# Fitting a minibinder to the EAF3 Tudor-knot domain

The site on the Tudor-knot domain of chromatin modification-related protein EAF3, from Kluyveromyces lactis, poses a mixed chemical problem. Leucines, tyrosines and tryptophans offer surface to bury, but they lie among backbone groups and polar side chains that need either water or a hydrogen-bonding partner. A binder has to cover the greasy parts without stranding the polar ones.

Target sequence: KCLCYHGPLLYEAKVLRVYDEKNQTITSKDYKDVSIDDEKVEFDRPPEHMRQGQCYFVHYQGWKSSWDEWVGLDRIR

Starting minibinder, 84 residues: GMSLLERVIAFYGNFGVEEEDGVLVQKRPFKSDEERKRKMKAFKRFIKRELEEKDPKLLKRLERILKEKEDDPAAVLEIIMENQ

In silico complex, binder last:
């Protein structure tokens, strides 16, 4: 669990995926260290401009999954 | 009198939002999508009443952003903060 900014508002959130910038891999509850270039895995990847740093795919508590998004560490408390 | 920003922040209490140490935090997430939709409908009526005569251009911007951003309260607040 964490608190995550969306604009000027702070929301309770869960981290669903972690992008490891050093290895360019994604980890979730279902996979560990899967390369972002692996064509066999269907998942939402970080936008290209975020791939130079650690980022997290978060779910905002009480909101639909359509709001889930990648965020950098600067948005997480 | 209260500014538009102050009135909107006060309304966001209906979304479970509170101010703590200068930060606006949703302390109580919506219990259901049904509650969220009902509360957003009330908010849309509120901004219409507040702005329809005083600032119809801002009202149109906010209605457009709500449609484009799936009723995102943070997007609305950003626009209002820009106009302060």
């Amino acid at each position: 669990k964490c608190l995550c900014y969306h604009g000027p508002l702070l929301y309770e959130a869960k981290v669903l995926r972690v992008y490891d910038e050093k290895n360019q891999t994604i980890t979730s509850k279902d996979y560990k260290d899967v390369s972002i270039d692996d064509e066999k895995v269907e998942f939402d990847r970080p936008p290209e401009h975020m791939r130079q740093g650690q980022c997290y795919f978060v779910h905002y508590q009480g909101w639909k999954s359509s709001w889930d998004e990648w965020v950098g560490l600067d948005r997480i408390r | 009198g209260m500014s538009l920003l102050e009135r909107v922040i006060a309304f966001y209490g209906n979304f479970g939002v509170e101010e703590e140490d200068g930060v606006l935090v949703q302390k109580r997430p919506f219990k259901s999508d049904e509650e969220r939709k009902r509360k957003m409908k009330a908010f849309k009526r509120f901004i219409k009443r507040e702005l329809e005569e005083k600032d119809p251009k801002l009202l149109k911007r906010l209605e457009r952003i709500l449609k484009e951003k799936e009723d995102d309260p943070a997007a609305v607040l950003e626009i209002i903060m820009e106009n302060q």

All structures and binding effects here are computed estimates that would take experiments to confirm. Each trial mutates the parent, meaning the best design so far. Target residues are always labelled as such, and all others belong to the binder.

## Trial 1: V23I and E70M

Benchmarked against the parent, the V23I/E70M variant probably ranks lower for predicted binding. In the parent, V23 on strand 2 rests against target Y5 and L10, and loop residue E70 lies on target W67. The variant cannot be placed reliably on the target, so neither mutation can be singled out. The starting design remains the parent.

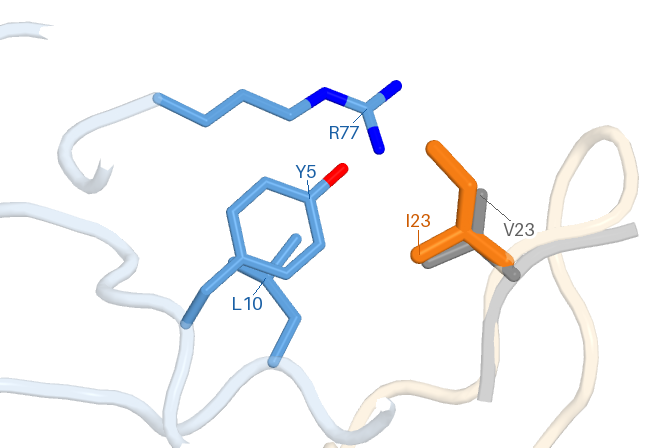
V23I beside target Y5, L10 and R77, with the old side chain in gray, the new one in orange and target residues in blue. These views use one predicted model apiece and draw its polar contacts as dashes; the description keeps to bonds found in a majority of the models.

## Trial 2: L5K and K69H

The L5K/K69H variant seems, by computation, to bind about as strongly as the parent. L5 on helix 1 has no consistent target contact, and K69 on helix 3 only grazes target W67, so there may be little to lose. The variant's binding geometry is uncertain, and neither mutation is kept.

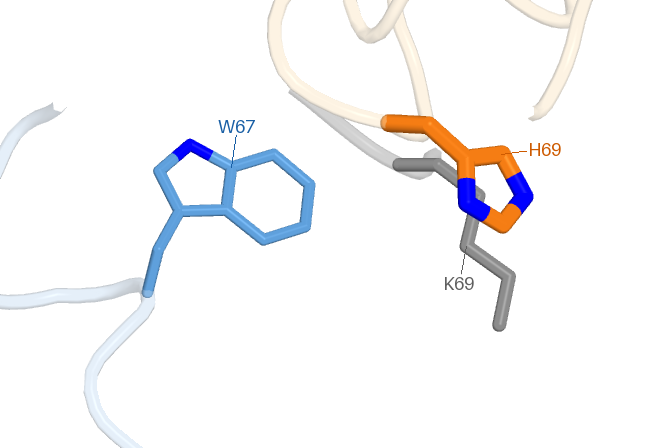
K69H beside target W67.

## Trial 3: V25D and D72L

With V25D and D72L included, the binder is predicted to underperform the parent. V25 on strand 2 normally touches target L10, while loop residue D72 hydrogen-bonds to target H6 and leans on target W67. No dependable complex emerges for the variant. Putting a charge against leucine could be costly, as could removing a hydrogen-bond acceptor, and both mutations are dropped.

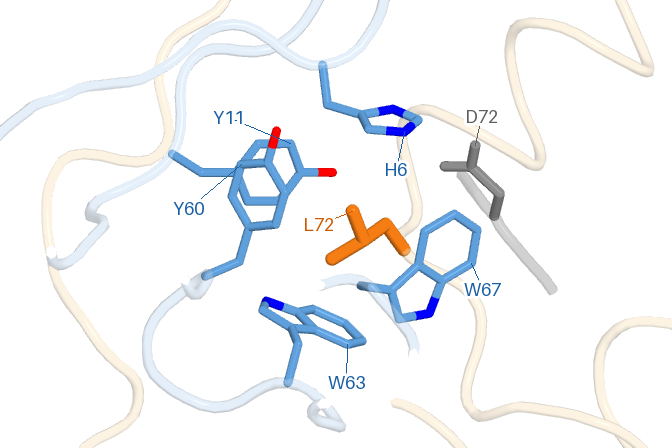
D72L with target H6, Y11, Y60, W63 and W67.

## Trial 4: A74F and M81W

The A74F/M81W mutant is expected to bind much as the parent does. On helix 4, A74 touches target H6 and L9, whereas F74 reaches target H6, Y11, Y60, W63 and W67. W81, like the methionine, sits on target P8.

The binder shifts, however. L5 takes over target L9 from Y12, and Y12 and V17 meet target W63, but target L10 loses its contact with V25 and its backbone hydrogen bond with Q26. The aromatic gains may be offset by poorer strand pairing. The parent stays.

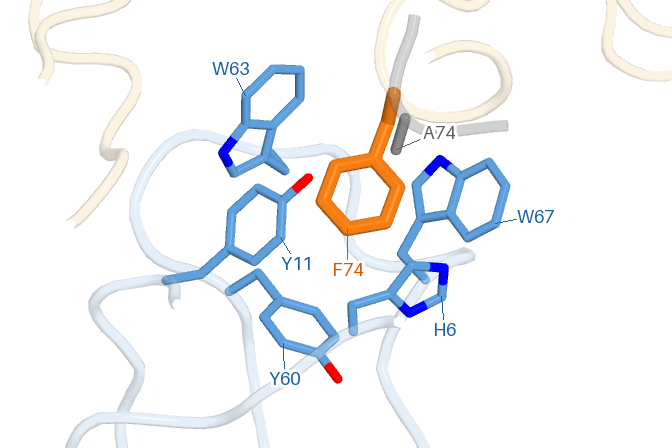
A74F among target H6, Y11, Y60, W63 and W67, with the old binder laid onto the new pose.

## Trial 5: V25I

Set against the parent, the V25I variant ranks higher for predicted binding. Both side chains meet target L10 from strand 2. Isoleucine keeps the beta branching that suits a strand and adds a carbon, which plausibly covers the leucine more fully. V25I is carried forward.

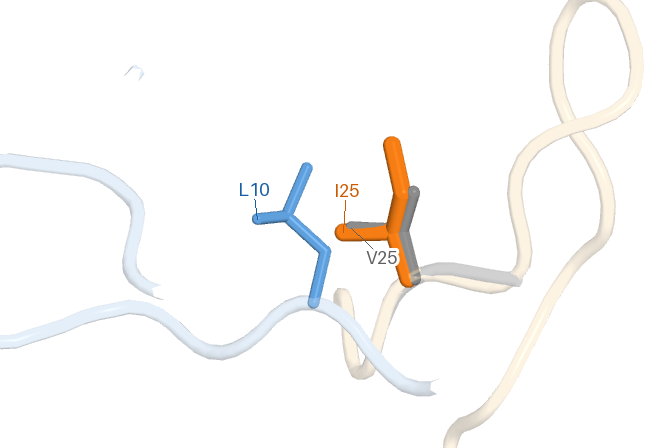
V25I beside target L10.

## Trial 6: I25V and Q26F

The I25V/Q26F variant appears in the modelling to bind far less strongly than the parent, and its placement is unresolved. I25V undoes the previous gain. Its strand neighbor Q26 pairs with the backbone of target L10, lies against target Y11 and hydrogen-bonds to target W63. Phenylalanine cannot make that side-chain bond and needs more room, which may add to the loss. Neither mutation is kept.

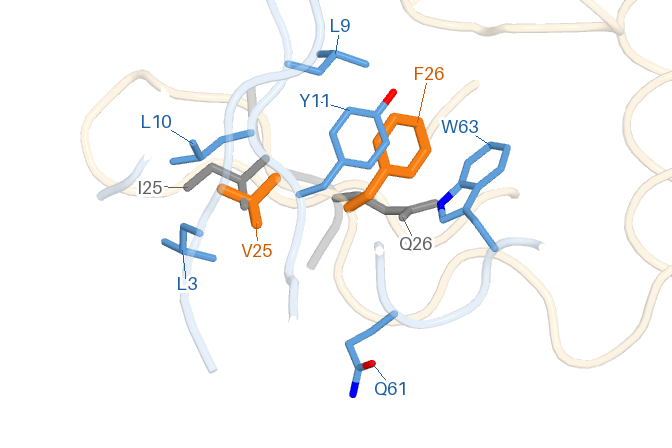
Q26F and I25V with target L3, L9, L10, Y11, Q61 and W63.

## Trial 7: P29S

With P29S in place, the binder is predicted to track the parent closely. The loop proline rests on target Q61, while serine only brushes target Q61 and G62. Elsewhere, P73 loses contact with target L9. The ring at position 29 looks dispensable, but serine brings no advantage, so P29 stays.

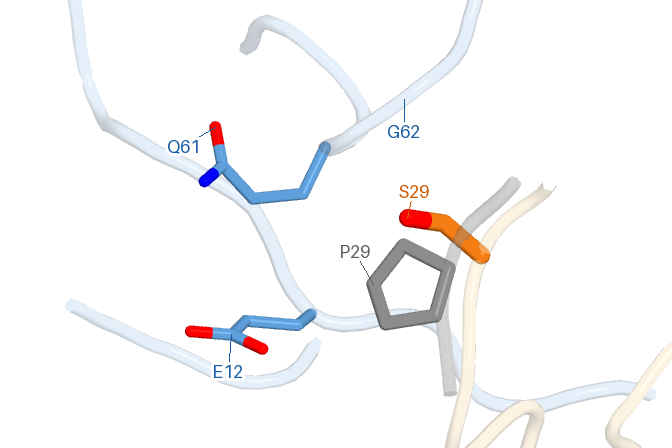
P29S near target E12, Q61 and G62.

## Trial 8: E70I

The E70I mutant probably binds less avidly than the parent, according to the prediction. Isoleucine keeps the loop's contact with target W67, and R36 now lies against target K64. However, Y12 leaves target L9, D33 leaves target K64, and D72 loses its hydrogen bond to target H6. A greasier neighbor for the tryptophan apparently does not repay those losses, and E70 is retained.

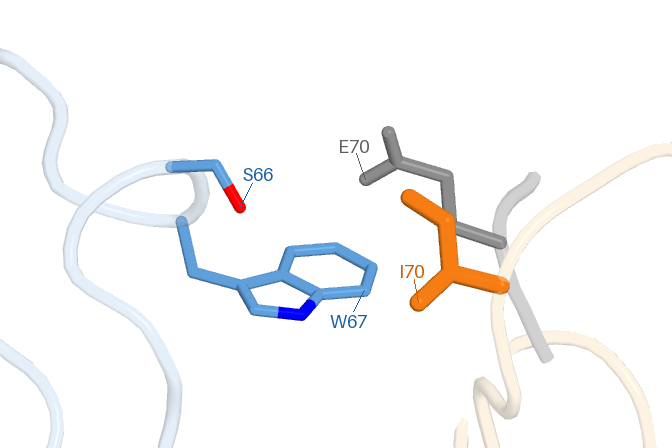
E70I beside target S66 and W67.

## Trial 9: K37E and P73I

Compared with the parent, the K37E/P73I variant ranks higher for computed binding. Position 37 on helix 2 has no lasting target contact in either form, and I73, at the start of helix 4, touches target L9 and W63 as proline does.

The changes show up around them. R36 gains a hydrogen bond to the backbone of target G62, M40 meets target W63, and E70 hydrogen-bonds to target S66. Meanwhile D33 loses target K64, and target H6 loses its D72 hydrogen bond and its A74 contact. Isoleucine may seat the helix better, or glutamate may improve the charge balance near target K64, but this trial cannot separate the two. Both are carried forward.

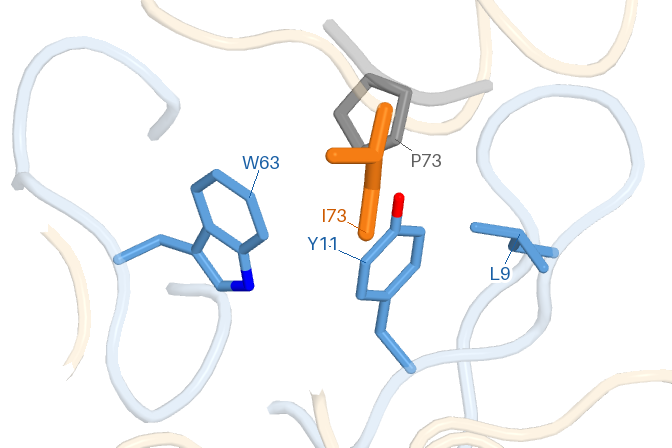
P73I with target L9, Y11 and W63.

## Trial 10: M40I and A74P

The M40I/A74P variant looks far weaker than the parent in predicted binding. M40 on helix 2 contacts target W63 in the parent, and A74 contacts target L9. Proline removes a backbone NH and could distort the first turn of helix 4, while isoleucine lacks methionine's reach. Without a trustworthy structure these remain guesses. Both mutations are discarded.

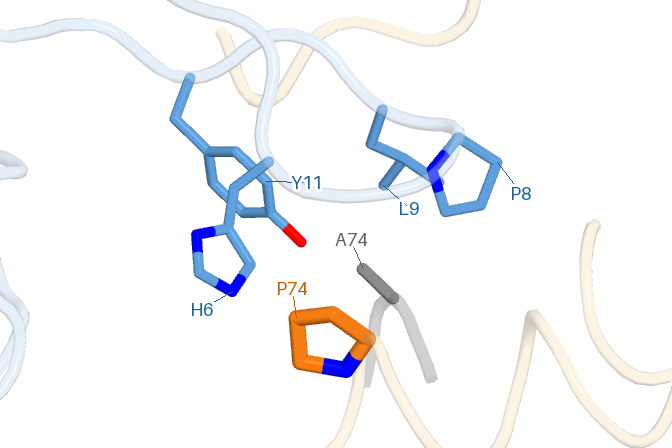
A74P near target H6, P8, L9 and Y11.

## Trial 11: I25W and F30W

Carrying I25W and F30W, the binder is expected to stay about level with the parent. W25 keeps target L10 and adds target L3, and loop residue W30 covers target G62 and W63 as phenylalanine does. But R36 loses its hydrogen bond to target G62, and both R36 and M40 come off target W63. The larger rings seem to trade one patch for another, and the parent is unchanged.

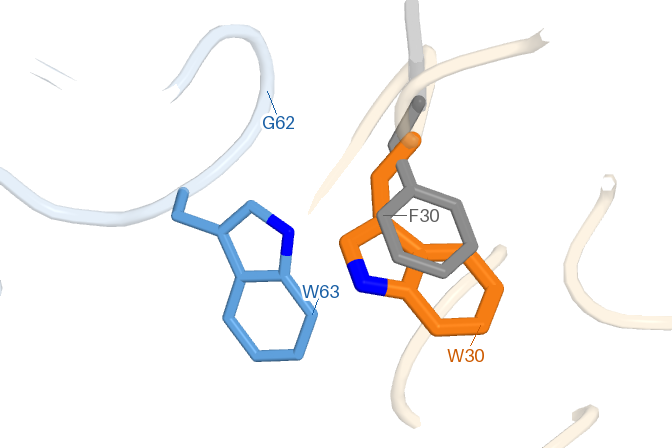
F30W beside target G62 and W63.

## Trial 12: E70D and A74S

The E70D/A74S mutant is predicted to bind more avidly than the parent. D70 preserves glutamate's hydrogen bond to target S66 and its contact with target W67, and now also lies against target K64 and forms a salt bridge with it. The shorter side chain may hold its carboxylate in a better spot.

S74 gives up alanine's contact with target L9, settles against target H6, and hydrogen-bonds to that residue's backbone and to target Y11. Either mutation could explain the gain on this evidence, and both join the parent.

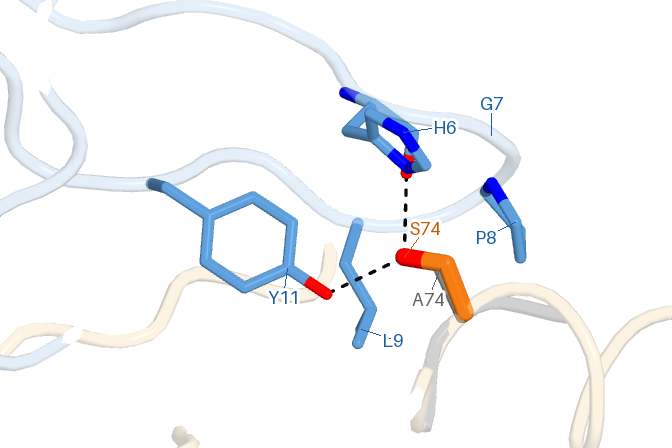
A74S with target H6, G7, P8, L9 and Y11.

## Trial 13: I73P and S74P

Benchmarked against the parent, the I73P/S74P variant ranks far lower for predicted binding. I73 spans target L9, Y11 and W63, of which P73 keeps only the tryptophan. P74 touches target H6, L9 and Y11 but lacks serine's hydrogen bonds. F30 also loses target G62 and D70 loses its packing against target W67, although V17, R36 and K69 pick up contacts. Consecutive prolines may misshape the start of helix 4, and the pair is rejected.

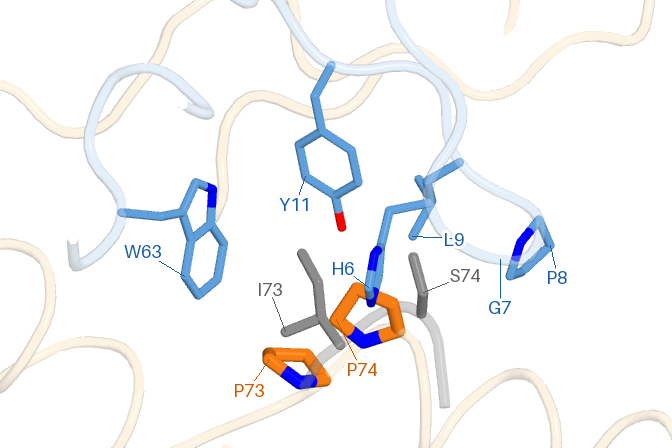
S74P and I73P with target H6, G7, P8, L9, Y11 and W63.

## Trial 14: I25R and M81Y

It seems from the computation that the I25R/M81Y variant binds far less strongly than the parent. Position 25 still meets target L10 and position 81 still meets target P8, so the contacts do not explain the drop. A charge beside leucine could be unfavorable, as suspected for V25D, but the tyrosine may contribute too. Neither is kept.

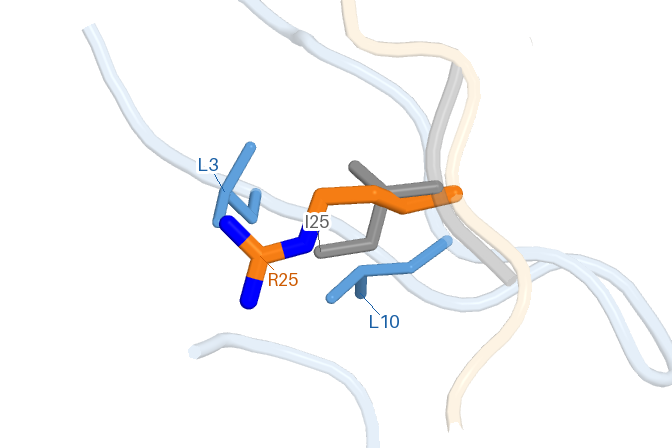
I25R beside target L3 and L10.

## Trial 15: F30Y and E78A

With F30Y and E78A included, the binder is predicted to fall far short of the parent, and no clear binding mode emerges. In the parent, F30 covers target G62 and W63, and E78 on helix 4 lies against target P8. The added hydroxyl may be hard to accommodate, or trimming glutamate may remove useful packing and charge. The parent stands.

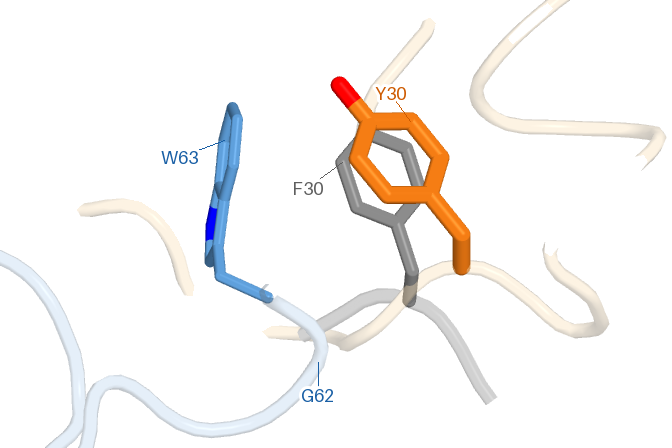
F30Y beside target G62 and W63.

## Trial 16: P29L and S74M

The P29L/S74M mutant is expected to bind far less avidly than the parent. P29 rests on target E12 and Q61, polar neighbors that may suit leucine poorly. Methionine cannot reproduce the hydrogen bonds from S74 to target H6 and Y11, and its length might displace the helix, though bulk alone is a doubtful explanation given the tolerated phenylalanine in trial 4. The variant's geometry is too uncertain to decide, and both mutations are dropped.

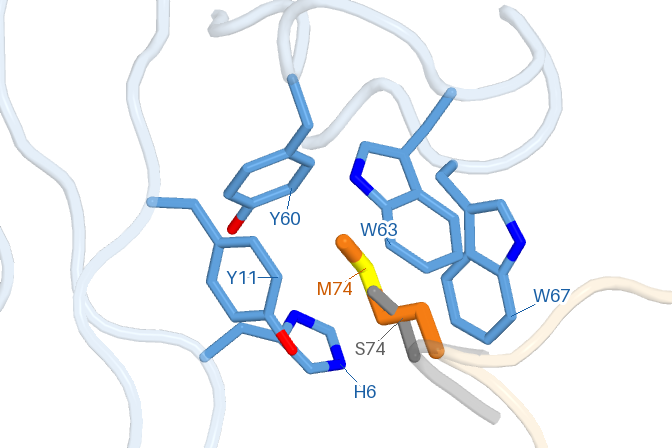
S74M among target H6, Y11, Y60, W63 and W67, with the old binder laid onto the new pose.

## Trial 17: S74A

Next to the parent, the S74A variant ranks about equally for predicted binding. Alanine gives up the hydrogen bonds to target H6 and Y11 and returns to target L9. Those bonds may only just repay the cost of taking a hydroxyl out of water. Because this variant still carries D70, it points to E70D as the main source of the gain in trial 12. The parent keeps S74.

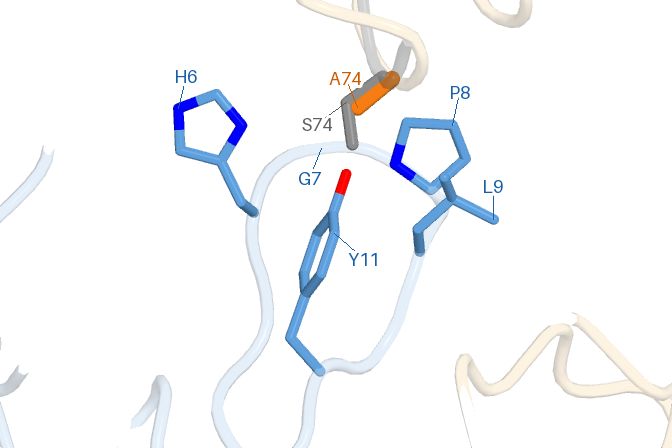
S74A with target H6, G7, P8, L9 and Y11.

## Trial 18: I25V and S74A

The I25V/S74A variant appears, as modelled, to bind less strongly than the parent. V25 still touches target L10, and A74 swaps serine's hydrogen bonds for simple contact with target H6 and L9. D72 regains its bond to target H6, while D70 slips off target W67. Since S74A alone is about neutral, the loss likely comes from the smaller side chain at position 25, in agreement with trial 5. The parent is retained.

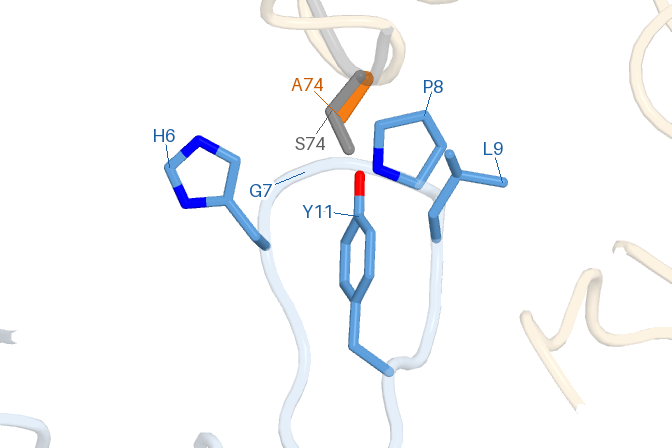
S74A near target H6, G7, P8, L9 and Y11.

## The final design

The best design is the one from trial 12, carrying V25I, K37E, E70D, P73I and A74S. Its predicted binding is far better than the starting design's, and its interface is modelled with moderate confidence.

Final sequence: GMSLLERVIAFYGNFGVEEEDGVLIQKRPFKSDEERERKMKAFKRFIKRELEEKDPKLLKRLERILKEKDDDISAVLEIIMENQ

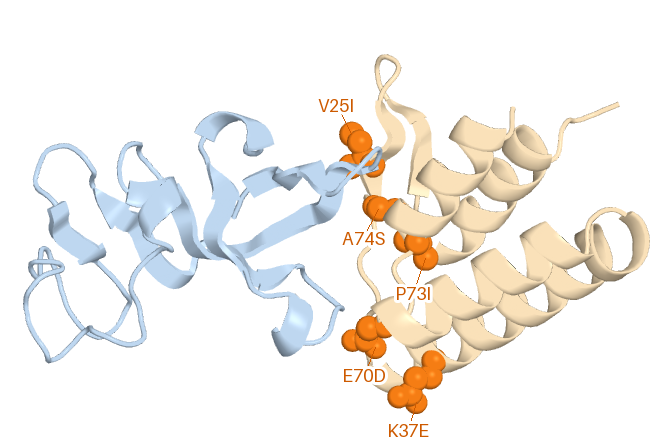
The whole final complex, with the target in pale blue, the binder in pale orange and side chains that differ from the start as orange spheres.

## What this target wants from a binder

The predictions favor a binder strand that pairs with the backbone of target L10 through L24 and Q26, with hydrophobic side chains at 23 and 25 covering that leucine. Position 25 has the cleanest evidence: isoleucine beats valine, tryptophan is tolerated in a double mutant, and both variants with a charge there do worse.

Around target W63, the favored design keeps a hydrogen-bonding Q26, an aromatic F30 and R36, and it adds an aliphatic I73, whose benefit is never separated from that of K37E. At position 70 the predictions favor a short acidic side chain that reaches target K64 and S66, while variants with a hydrophobic residue there are probably worse. Serine and alanine serve about equally at 74, and L77, E78 and M81 cover target P8.

The things to avoid are charge at 25, proline at 74, and large rings that win new contacts at the expense of existing ones. Q26F, F30Y, E78A, P29L, S74M, M40I and M81Y also deserve caution, although each of their large predicted losses comes from a double mutant.